# An antibody on a leucine ringed by charge

## The site and the starting antibody

The most distinctive residue of this site is a leucine: a greasy side chain on a helix, with charged and polar neighbors on nearly every side. The target is a transcriptional regulator of the Xre family from *Zhongshania* sp., a family known for binding DNA through a helix-turn-helix fold. The binder is an antibody Fv, with a heavy chain (HC) and a light chain (LC), each numbered sequentially.

Target sequence: MSTPNDSVFKLRLQQTRKLRELSQDELANKAELPSTTISHFESGKRKPSFDNLRKLADALEVSIDYLMGRTNKLSGNQSTEAEIFRDYENLTDDDRELARDFMARLAKRKKDK

Starting binder, heavy then light chain: VH: DVQLQESGPSLVKPSQTLSLTCSVTGDSIENQFWSWIRKFPGNRLEYMGYVFDERYKRYNPSLKSRISITRDTSKNQYYLDLNSVTTEDTATYYCANLDEGYWGQGTLVTVSA VL: DIVLTQSPATLSVTPGNSVSLSCRASQSVSNELHWYQQKSHESPRLLIKFADTRESGIPSRFSGSGSGTDFTLSINSVETEDFGMYFCQQDNRSPFTFGGGTKLEIK

Backbone model:
Amino acid sequence: MSTPNDSVFKLRLQQTRKLRELSQDELANKAELPSTTISHFESGKRKPSFDNLRKLADALEVSIDYLMGRTNKLSGNQSTEAEIFRDYENLTDDDRELARDFMARLAKRKKDK
Amino acid sequence: DVQLQESGPSLVKPSQTLSLTCSVTGDSIENQFWSWIRKFPGNRLEYMGYVFDERYKRYNPSLKSRISITRDTSKNQYYLDLNSVTTEDTATYYCANLDEGYWGQGTLVTVSA
Amino acid sequence: DIVLTQSPATLSVTPGNSVSLSCRASQSVSNELHWYQQKSHESPRLLIKFADTRESGIPSRFSGSGSGTDFTLSINSVETEDFGMYFCQQDNRSPFTFGGGTKLEIK
């Protein structure tokens, strides 16, 4: 399917939802939108408001820019960071201290790119 | 115009690995879902899995211990590896981008001694 | 796995007549049900996406309807080029699945 520039949103919405392994109903619930709204966005029957875009971007853990096609950078940083944080919270206190020290050492190296 | 073309062996012995290549022309394979589907004798279609990138892949659970789907963006190709094949894996194999409706022509792979 | 049951398995029709093909899902797939045509020796061709949205280049005699679990592909005034296999496909939940197909053949 060749999409016009004004249709990039519906493709990105479908793709990102699939990447997050969500059904339309599950995304709707997470974004606090009606499920018929998601199906209409993805089929192209409706265009989202800015408030819809914000809710979708938050629920999908991507930027509004990504959904609108302004960047190709799929931001999984928050989901990856959330996974790292959950792993961190499951550590013992001693292991948390070790993890913090390791992260601090890596942060000192960030200029090495 | 986007074209997909499967290539690989037409005959594979049981217990071997079936390896197929899908060559994509007319569009980049980046930032899109690329799937493998097979059609058994008797017209039954089975969705095998997809690759989006190295981080985002999903396989049919019936195959997940045997299947690998990978890509090479520099060649604009993606690949199917199916391990430990049996005669039940005899089918026509298609590469496809289901979001856009692009399909290859299909390649018949026969598994026999 | 979501099972898609297509009926009838074979449908014989005289060109010019209209037909309806059924696809029933074992659980709701919302509007994430898509229709394909596959003629002999060809790859599948996407006809209808999201239950009722006709793909570019698909003749207007093809239409789709339904949501949830019950879906219909309608072909008004069947032409000789329409004979072949028709499959429904869902991508609401993994693993994605196809129906068993309906063979449309000349009467």

That leucine is target L19. In the starting model, HC F33, F52 and Y56 all pack against it. Around them, HC R58 pairs with target E21, HC D99 and LC D91 with K18, LC E32 with R17, LC D52 with K45, and LC R93 with E26. LC F50 lies over Q14, E42 and S43, while LC S30 and N31 hydrogen-bond to Q24.

Structures and binding outcomes alike are computed here, the outcomes being judged from predicted interfaces and not from experiment. Each edit is tried on the best design so far, the parent.

## Heavy-chain loop 3 and the K45 contact

The first step joins HC E100→M, in the third heavy-chain loop, to LC D52→H, in the second light-chain loop. Assuming the binder acquires both, the complex with the target is predicted to be about as stable as before, so the parent stays. HC E100 only grazes target M1 and L11, and M100 still grazes L11. LC D52 gives up its salt bridge with K45, and H52 finds no steady partner. Histidine carries little or no positive-pairing charge, which probably explains that loss; new hydrogen bonds from HC Q32 and D99 to Q15 may offset it.

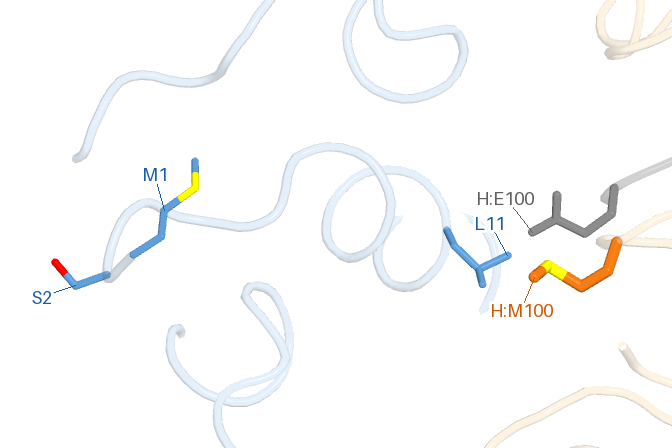
HC E100→M beside target M1 and L11, with the old side chain in gray, the new one in orange and the target's residues in blue. In every panel, a dashed line is a polar contact in that particular model; a bond that most other predictions lack is treated as absent in the text.

The next step is HC G101→D, one position along the same loop. For this variant, the interface with the target is predicted to bind about the same, and the parent is kept. Neither G101 nor D101 makes a steady contact with the target. The one change is a hydrogen bond from neighboring HC D99 to Q15. The added negative charge probably matters little because it has no close partner.

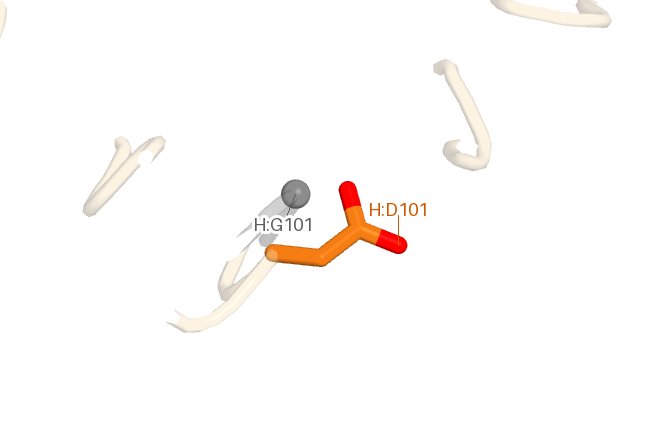
HC G101→D, with no target residue close enough to be drawn.

## Light-chain loop 3, beside Q24 and K18

LC N92→G strips a side chain from the third light-chain loop. Carrying it, the binder is predicted to attach to the target less firmly, and the edit is dropped. In the parent, N92 lightly touches target S23 and Q24. With G92 the model no longer settles on a dependable pose, so there are no new contacts to read. Glycine has no polar side chain to offer those two residues, a likely part of the cost.

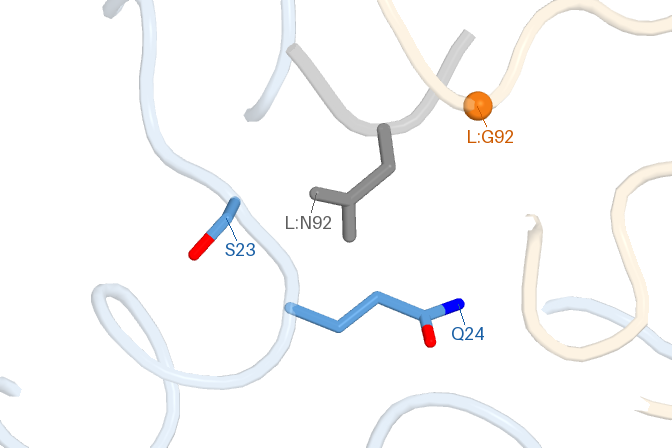
LC N92→G near target S23 and Q24.

LC F96→Y, further along this loop, adds a hydroxyl to an aromatic ring. With this edit assessed, the binder is predicted to outperform the running best, and Y96 is carried forward. F96 has no steady contact with the target, whereas Y96 lightly touches K18. The more polar tyrosine may sit more comfortably near a charged lysine, but so light a contact explains the gain only in part.

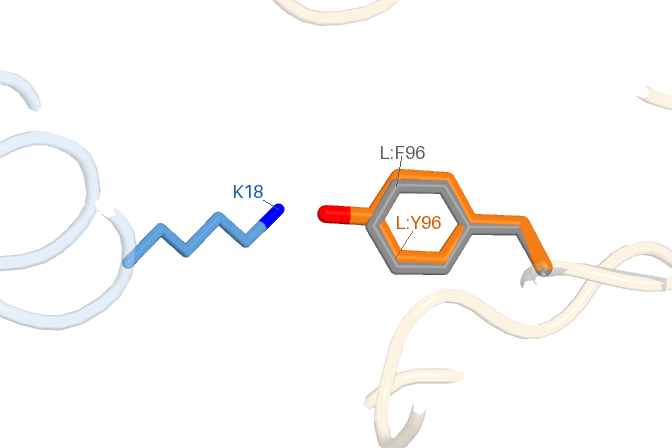
LC F96→Y near target K18, with the old binder laid onto the new pose.

## Heavy-chain loop 2, over L19 and E21

This step pairs HC F52→V, in the second heavy-chain loop, with LC D91→T. Assuming the binder acquires both, the complex is predicted to be less stable, so neither is kept. HC F52 packs on target L19, while V52 only brushes it. LC D91 loses its salt bridge with K18, and T91 lightly touches K18 and Q14. LC Y96 now packs on K18, evidently without making up the difference. Valine's smaller side chain and threonine's missing charge are both plausible causes, and this pair cannot separate them.

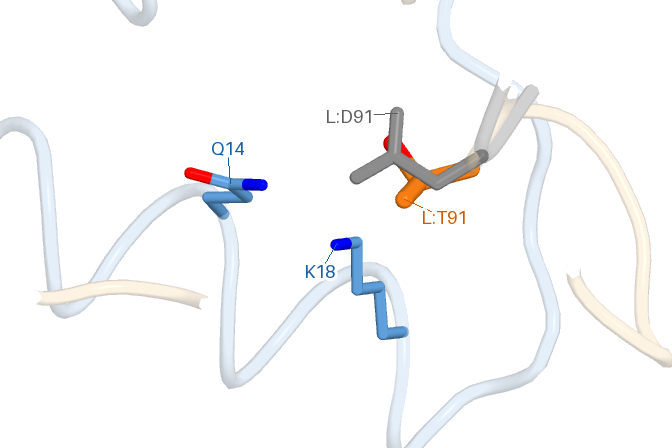
LC D91→T near target Q14 and K18.

HC R55→L and HC R58→E change two arginines in the same loop. For this double variant, the interface with the target is predicted to bind far worse, and the parent stands. R55 just reaches target L74; R58 packs on E21 and forms a salt bridge with it. The edited model gives no trustworthy pose. Placing a glutamate where an arginine faced E21 would turn attraction into repulsion, a likely contributor, though the share due to R55→L is unknown.

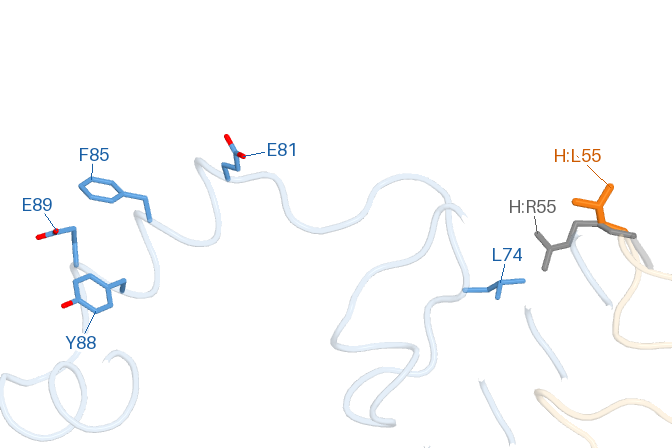
HC R55→L in the region of target L74, E81, F85, Y88 and E89.

HC F52→V now comes alone. Carrying it, the binder is predicted to attach to the target far less firmly, and F52 remains. This isolates the loss of the phenylalanine that packs on target L19: the valine by itself is enough for a large predicted setback. The variant's pose is too uncertain to show what V52 does, but its smaller nonpolar surface probably covers L19 poorly.

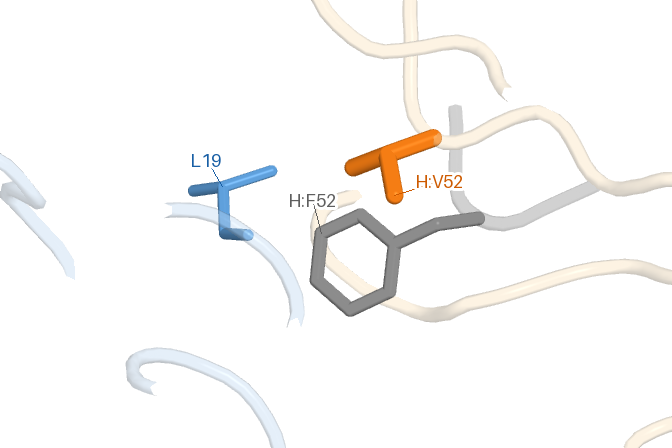
HC F52→V at target L19.

HC R55→I plus HC Y56→W alters two neighbors in this loop. With the pair assessed, the binder is predicted to underperform the running best, and both edits are set aside. R55 lightly touches target L74, while Y56 packs on L19 and hydrogen-bonds to R20. No reliable arrangement emerges for I55 or W56. Tryptophan is aromatic but bulkier than tyrosine, so poor fit is possible; equally, the fault may lie with the lost arginine.

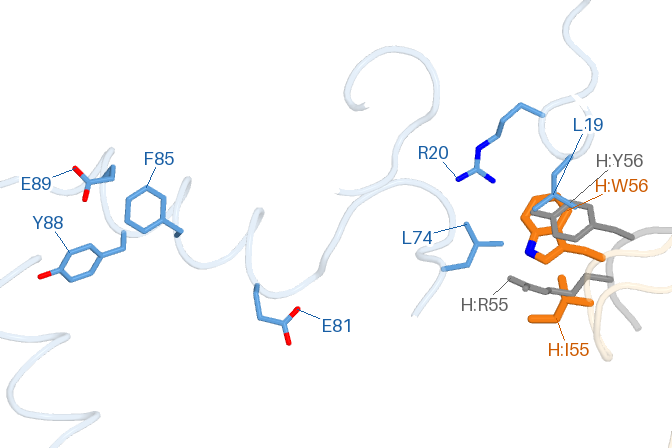
HC R55→I and Y56→W, with target L19, R20 and L74 among the residues drawn.

## Heavy-chain loop 1 against the helix

HC F33→N, in the first heavy-chain loop, is joined by LC F50→S, in the second light-chain loop. Assuming the binder acquires both, the complex is predicted to be about as stable as before, and the parent is retained. HC F33 packs on target Q15, K18 and L19, which N33 only skims. LC F50 leaves Q14, E42 and S43, and S50 replaces none of that contact. Meanwhile HC N31 packs on N72 and hydrogen-bonds to Y66, and HC Q32 packs on Q15. These new contacts may compensate for the two lost aromatics.

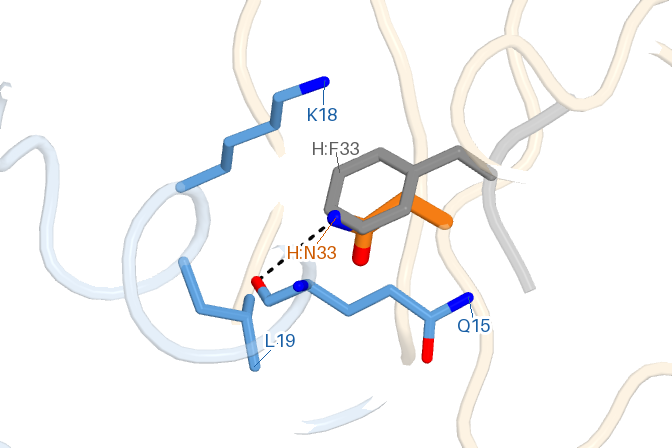
HC F33→N near target Q15, K18 and L19.

HC F33→I puts a branched aliphatic side chain at the same position, with LC F50 intact. For this variant, the interface with the target is predicted to bind far better, and I33 joins the parent. I33 packs on the same three residues as F33: Q15, K18 and L19. Around it, HC N31 gains packing on N72 and HC Y50 on L19, while LC E32 hydrogen-bonds to the backbone of Q24 and no longer sits close to like-charged E42. Isoleucine is smaller yet still nonpolar, which may let it cover L19 while its neighbors come closer.

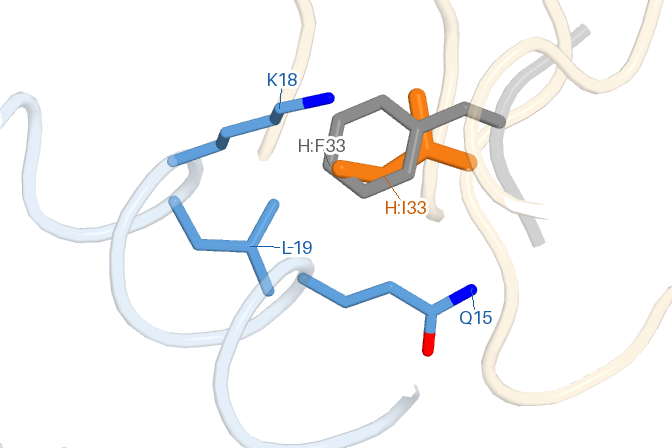
HC F33→I near target Q15, K18 and L19.

## L19 with L74, and the Q24 corner

HC F52→I tries that same kind of side chain in the second heavy-chain loop. Carrying it, the binder is predicted to attach to the target far less firmly, so F52 stays. In the current parent, F52 packs on both target L19 and L74. The model offers no dependable pose for I52. Like valine, isoleucine is nonpolar but lacks an aromatic ring, so this position probably needs the ring's broad surface and not just greasiness.

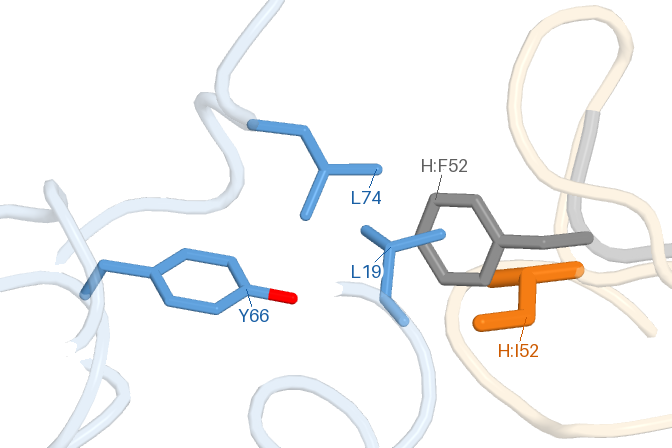
HC F52→I near target L19, Y66 and L74.

HC E100→Q and LC E32→P each remove a negative charge, one from the third heavy-chain loop and the other from the first light-chain loop. With both assessed, the binder is predicted to outperform the running best, and both are carried forward. HC E100 packs on target L11, which Q100 only brushes. LC E32 gives up its salt bridge with R17 and its hydrogen bond to the Q24 backbone, though P32 still packs on Q24. Beside it, LC S30 gains packing on Q24, and LC N31 packs on S39 and bonds to its backbone. LC K49 loses a hydrogen bond to Q14. On balance these contacts do not clearly explain the gain, and the two edits cannot be credited separately.

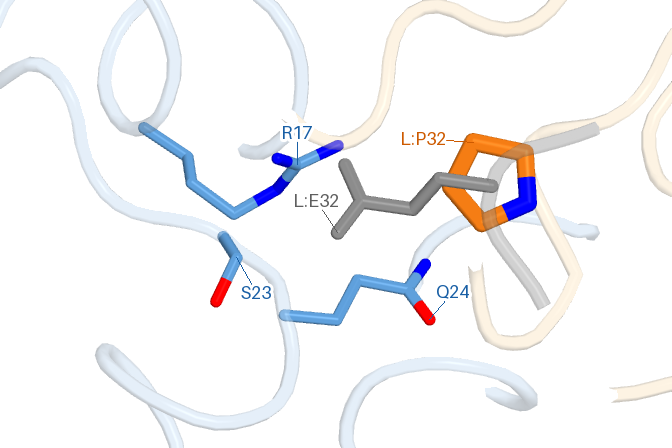
LC E32→P near target R17, S23 and Q24.

## The polar rim: R17, R20 and K45

LC N92→D returns to the third light-chain loop, this time adding a charge. Assuming the binder acquires it, the complex is predicted to be about as stable as before, and N92 is kept. In this parent, the N92 backbone hydrogen-bonds to target R17, and its side chain packs on S23 and bonds to the backbone of Q24. D92 keeps the S23 and Q24 contacts but swaps the R17 hydrogen bond for a salt bridge. One polar link to R17 probably stands in for the other.

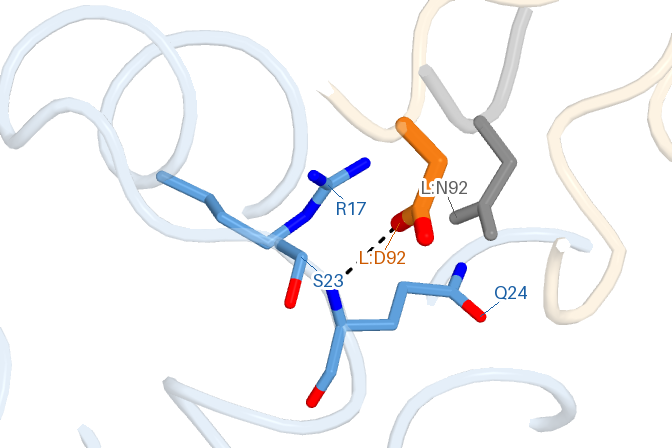
LC N92→D near target R17, S23 and Q24.

HC Y56→F removes just a hydroxyl from the second heavy-chain loop. For this variant, the interface with the target is predicted to bind no differently to any clear degree, and the parent remains. Y56 packs on target L19 and L74 and hydrogen-bonds to R20; F56 keeps the packing and loses the bond. The aromatic ring therefore seems to matter more here than the link to R20.

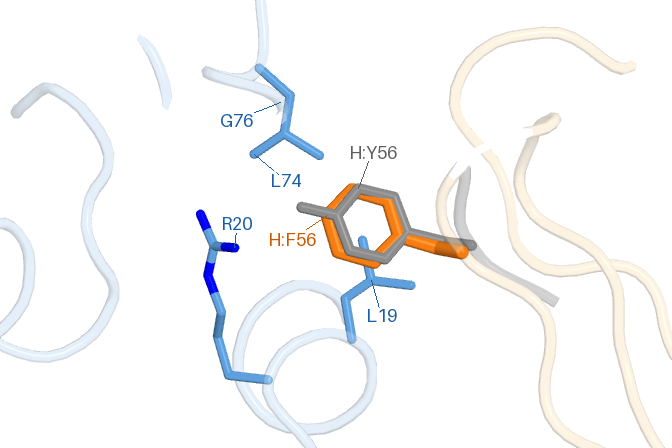
HC Y56→F near target L19, R20 and L74.

LC N92→D is next combined with LC Y96→F, which restores the original phenylalanine. Carrying both, the binder is predicted to attach with about equal firmness, and neither is adopted. D92 again trades the backbone bond to target R17 for a salt bridge, and F96 packs on K18 just as Y96 does. HC D99 also gains a hydrogen bond to Q15, and LC R93 gains packing on S23. In this setting the ring at position 96 may be sufficient without its hydroxyl, though the paired edit leaves some doubt.

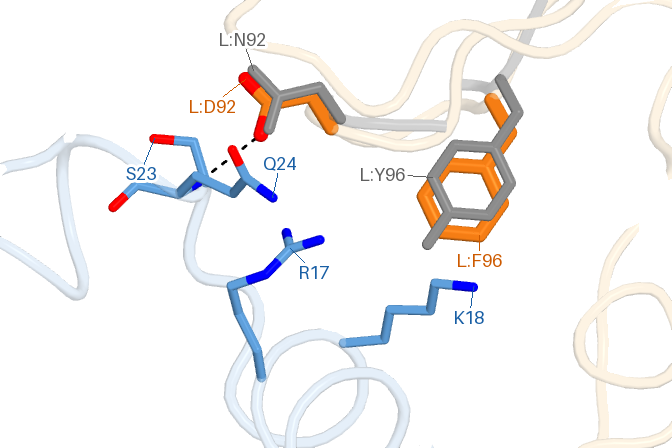
LC N92→D and Y96→F near target R17, K18, S23 and Q24.

LC T53→Q lengthens a polar side chain in the second light-chain loop. With this edit assessed, the binder is predicted to perform much like the running best, and T53 stays. T53 lightly touches target S43; Q53 touches S43 and also reaches K45, again only lightly. An uncharged glutamine probably gains little from a passing contact with lysine.

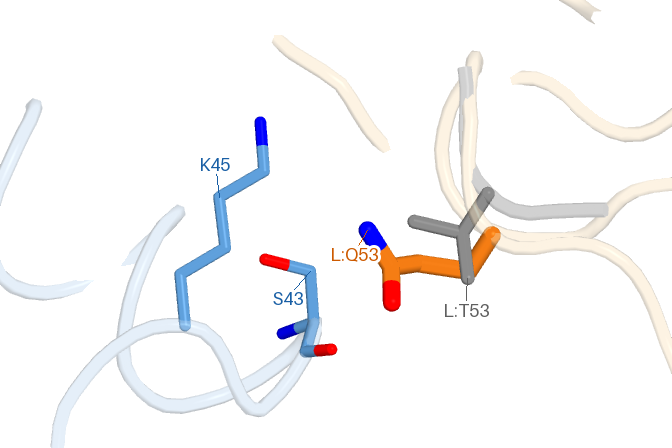
LC T53→Q near target S43 and K45.

The overall best is therefore the parent carrying HC F33→I and E100→Q with LC E32→P and F96→Y. It is predicted to bind far better than the starting antibody, through an interface modelled with confidence.

Final binder, heavy then light chain: VH: DVQLQESGPSLVKPSQTLSLTCSVTGDSIENQIWSWIRKFPGNRLEYMGYVFDERYKRYNPSLKSRISITRDTSKNQYYLDLNSVTTEDTATYYCANLDQGYWGQGTLVTVSA VL: DIVLTQSPATLSVTPGNSVSLSCRASQSVSNPLHWYQQKSHESPRLLIKFADTRESGIPSRFSGSGSGTDFTLSINSVETEDFGMYFCQQDNRSPYTFGGGTKLEIK

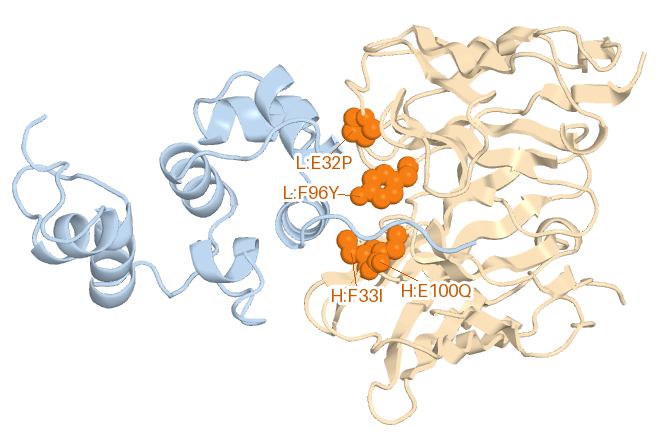
The whole final complex, with the target in pale blue, the binder in pale orange and the side chains that differ from the start as orange spheres.

## What this target wants from a binder

The predictions favor building around L19 with nonpolar side chains matched to each position. HC 52 wants phenylalanine: valine and isoleucine each bring a large predicted loss on their own. HC 33 favors isoleucine over phenylalanine, while asparagine has been tried only alongside LC F50→S. HC 56 wants a ring over L19 and L74; phenylalanine serves about as well as tyrosine, and tryptophan remains unresolved because it came with R55→I.

Around that center, charge should complement the target. HC R58 suits E21, and a glutamate there is best avoided, although its test also included R55→L. HC D99 and LC D91 face K18, and LC R93 faces E26. The value of D91 is not isolated, since its replacement came with the damaging F52→V. Nor is every salt bridge indispensable: LC D52 loses its link to K45 without a clear predicted penalty, though HC E100→M came with it, and the E32→P pair improves the prediction despite losing a link to R17.

At the light-chain edge, LC 92 wants a polar side chain, asparagine or aspartate, and glycine should be avoided. LC 96 favors an aromatic near K18, with tyrosine the safer choice. LC S30 and N31 supply hydrogen bonds to Q24 and merit keeping, though neither has been tested by an edit. LC 53 appears tolerant, and HC 101, which makes no steady contact, offers little to gain.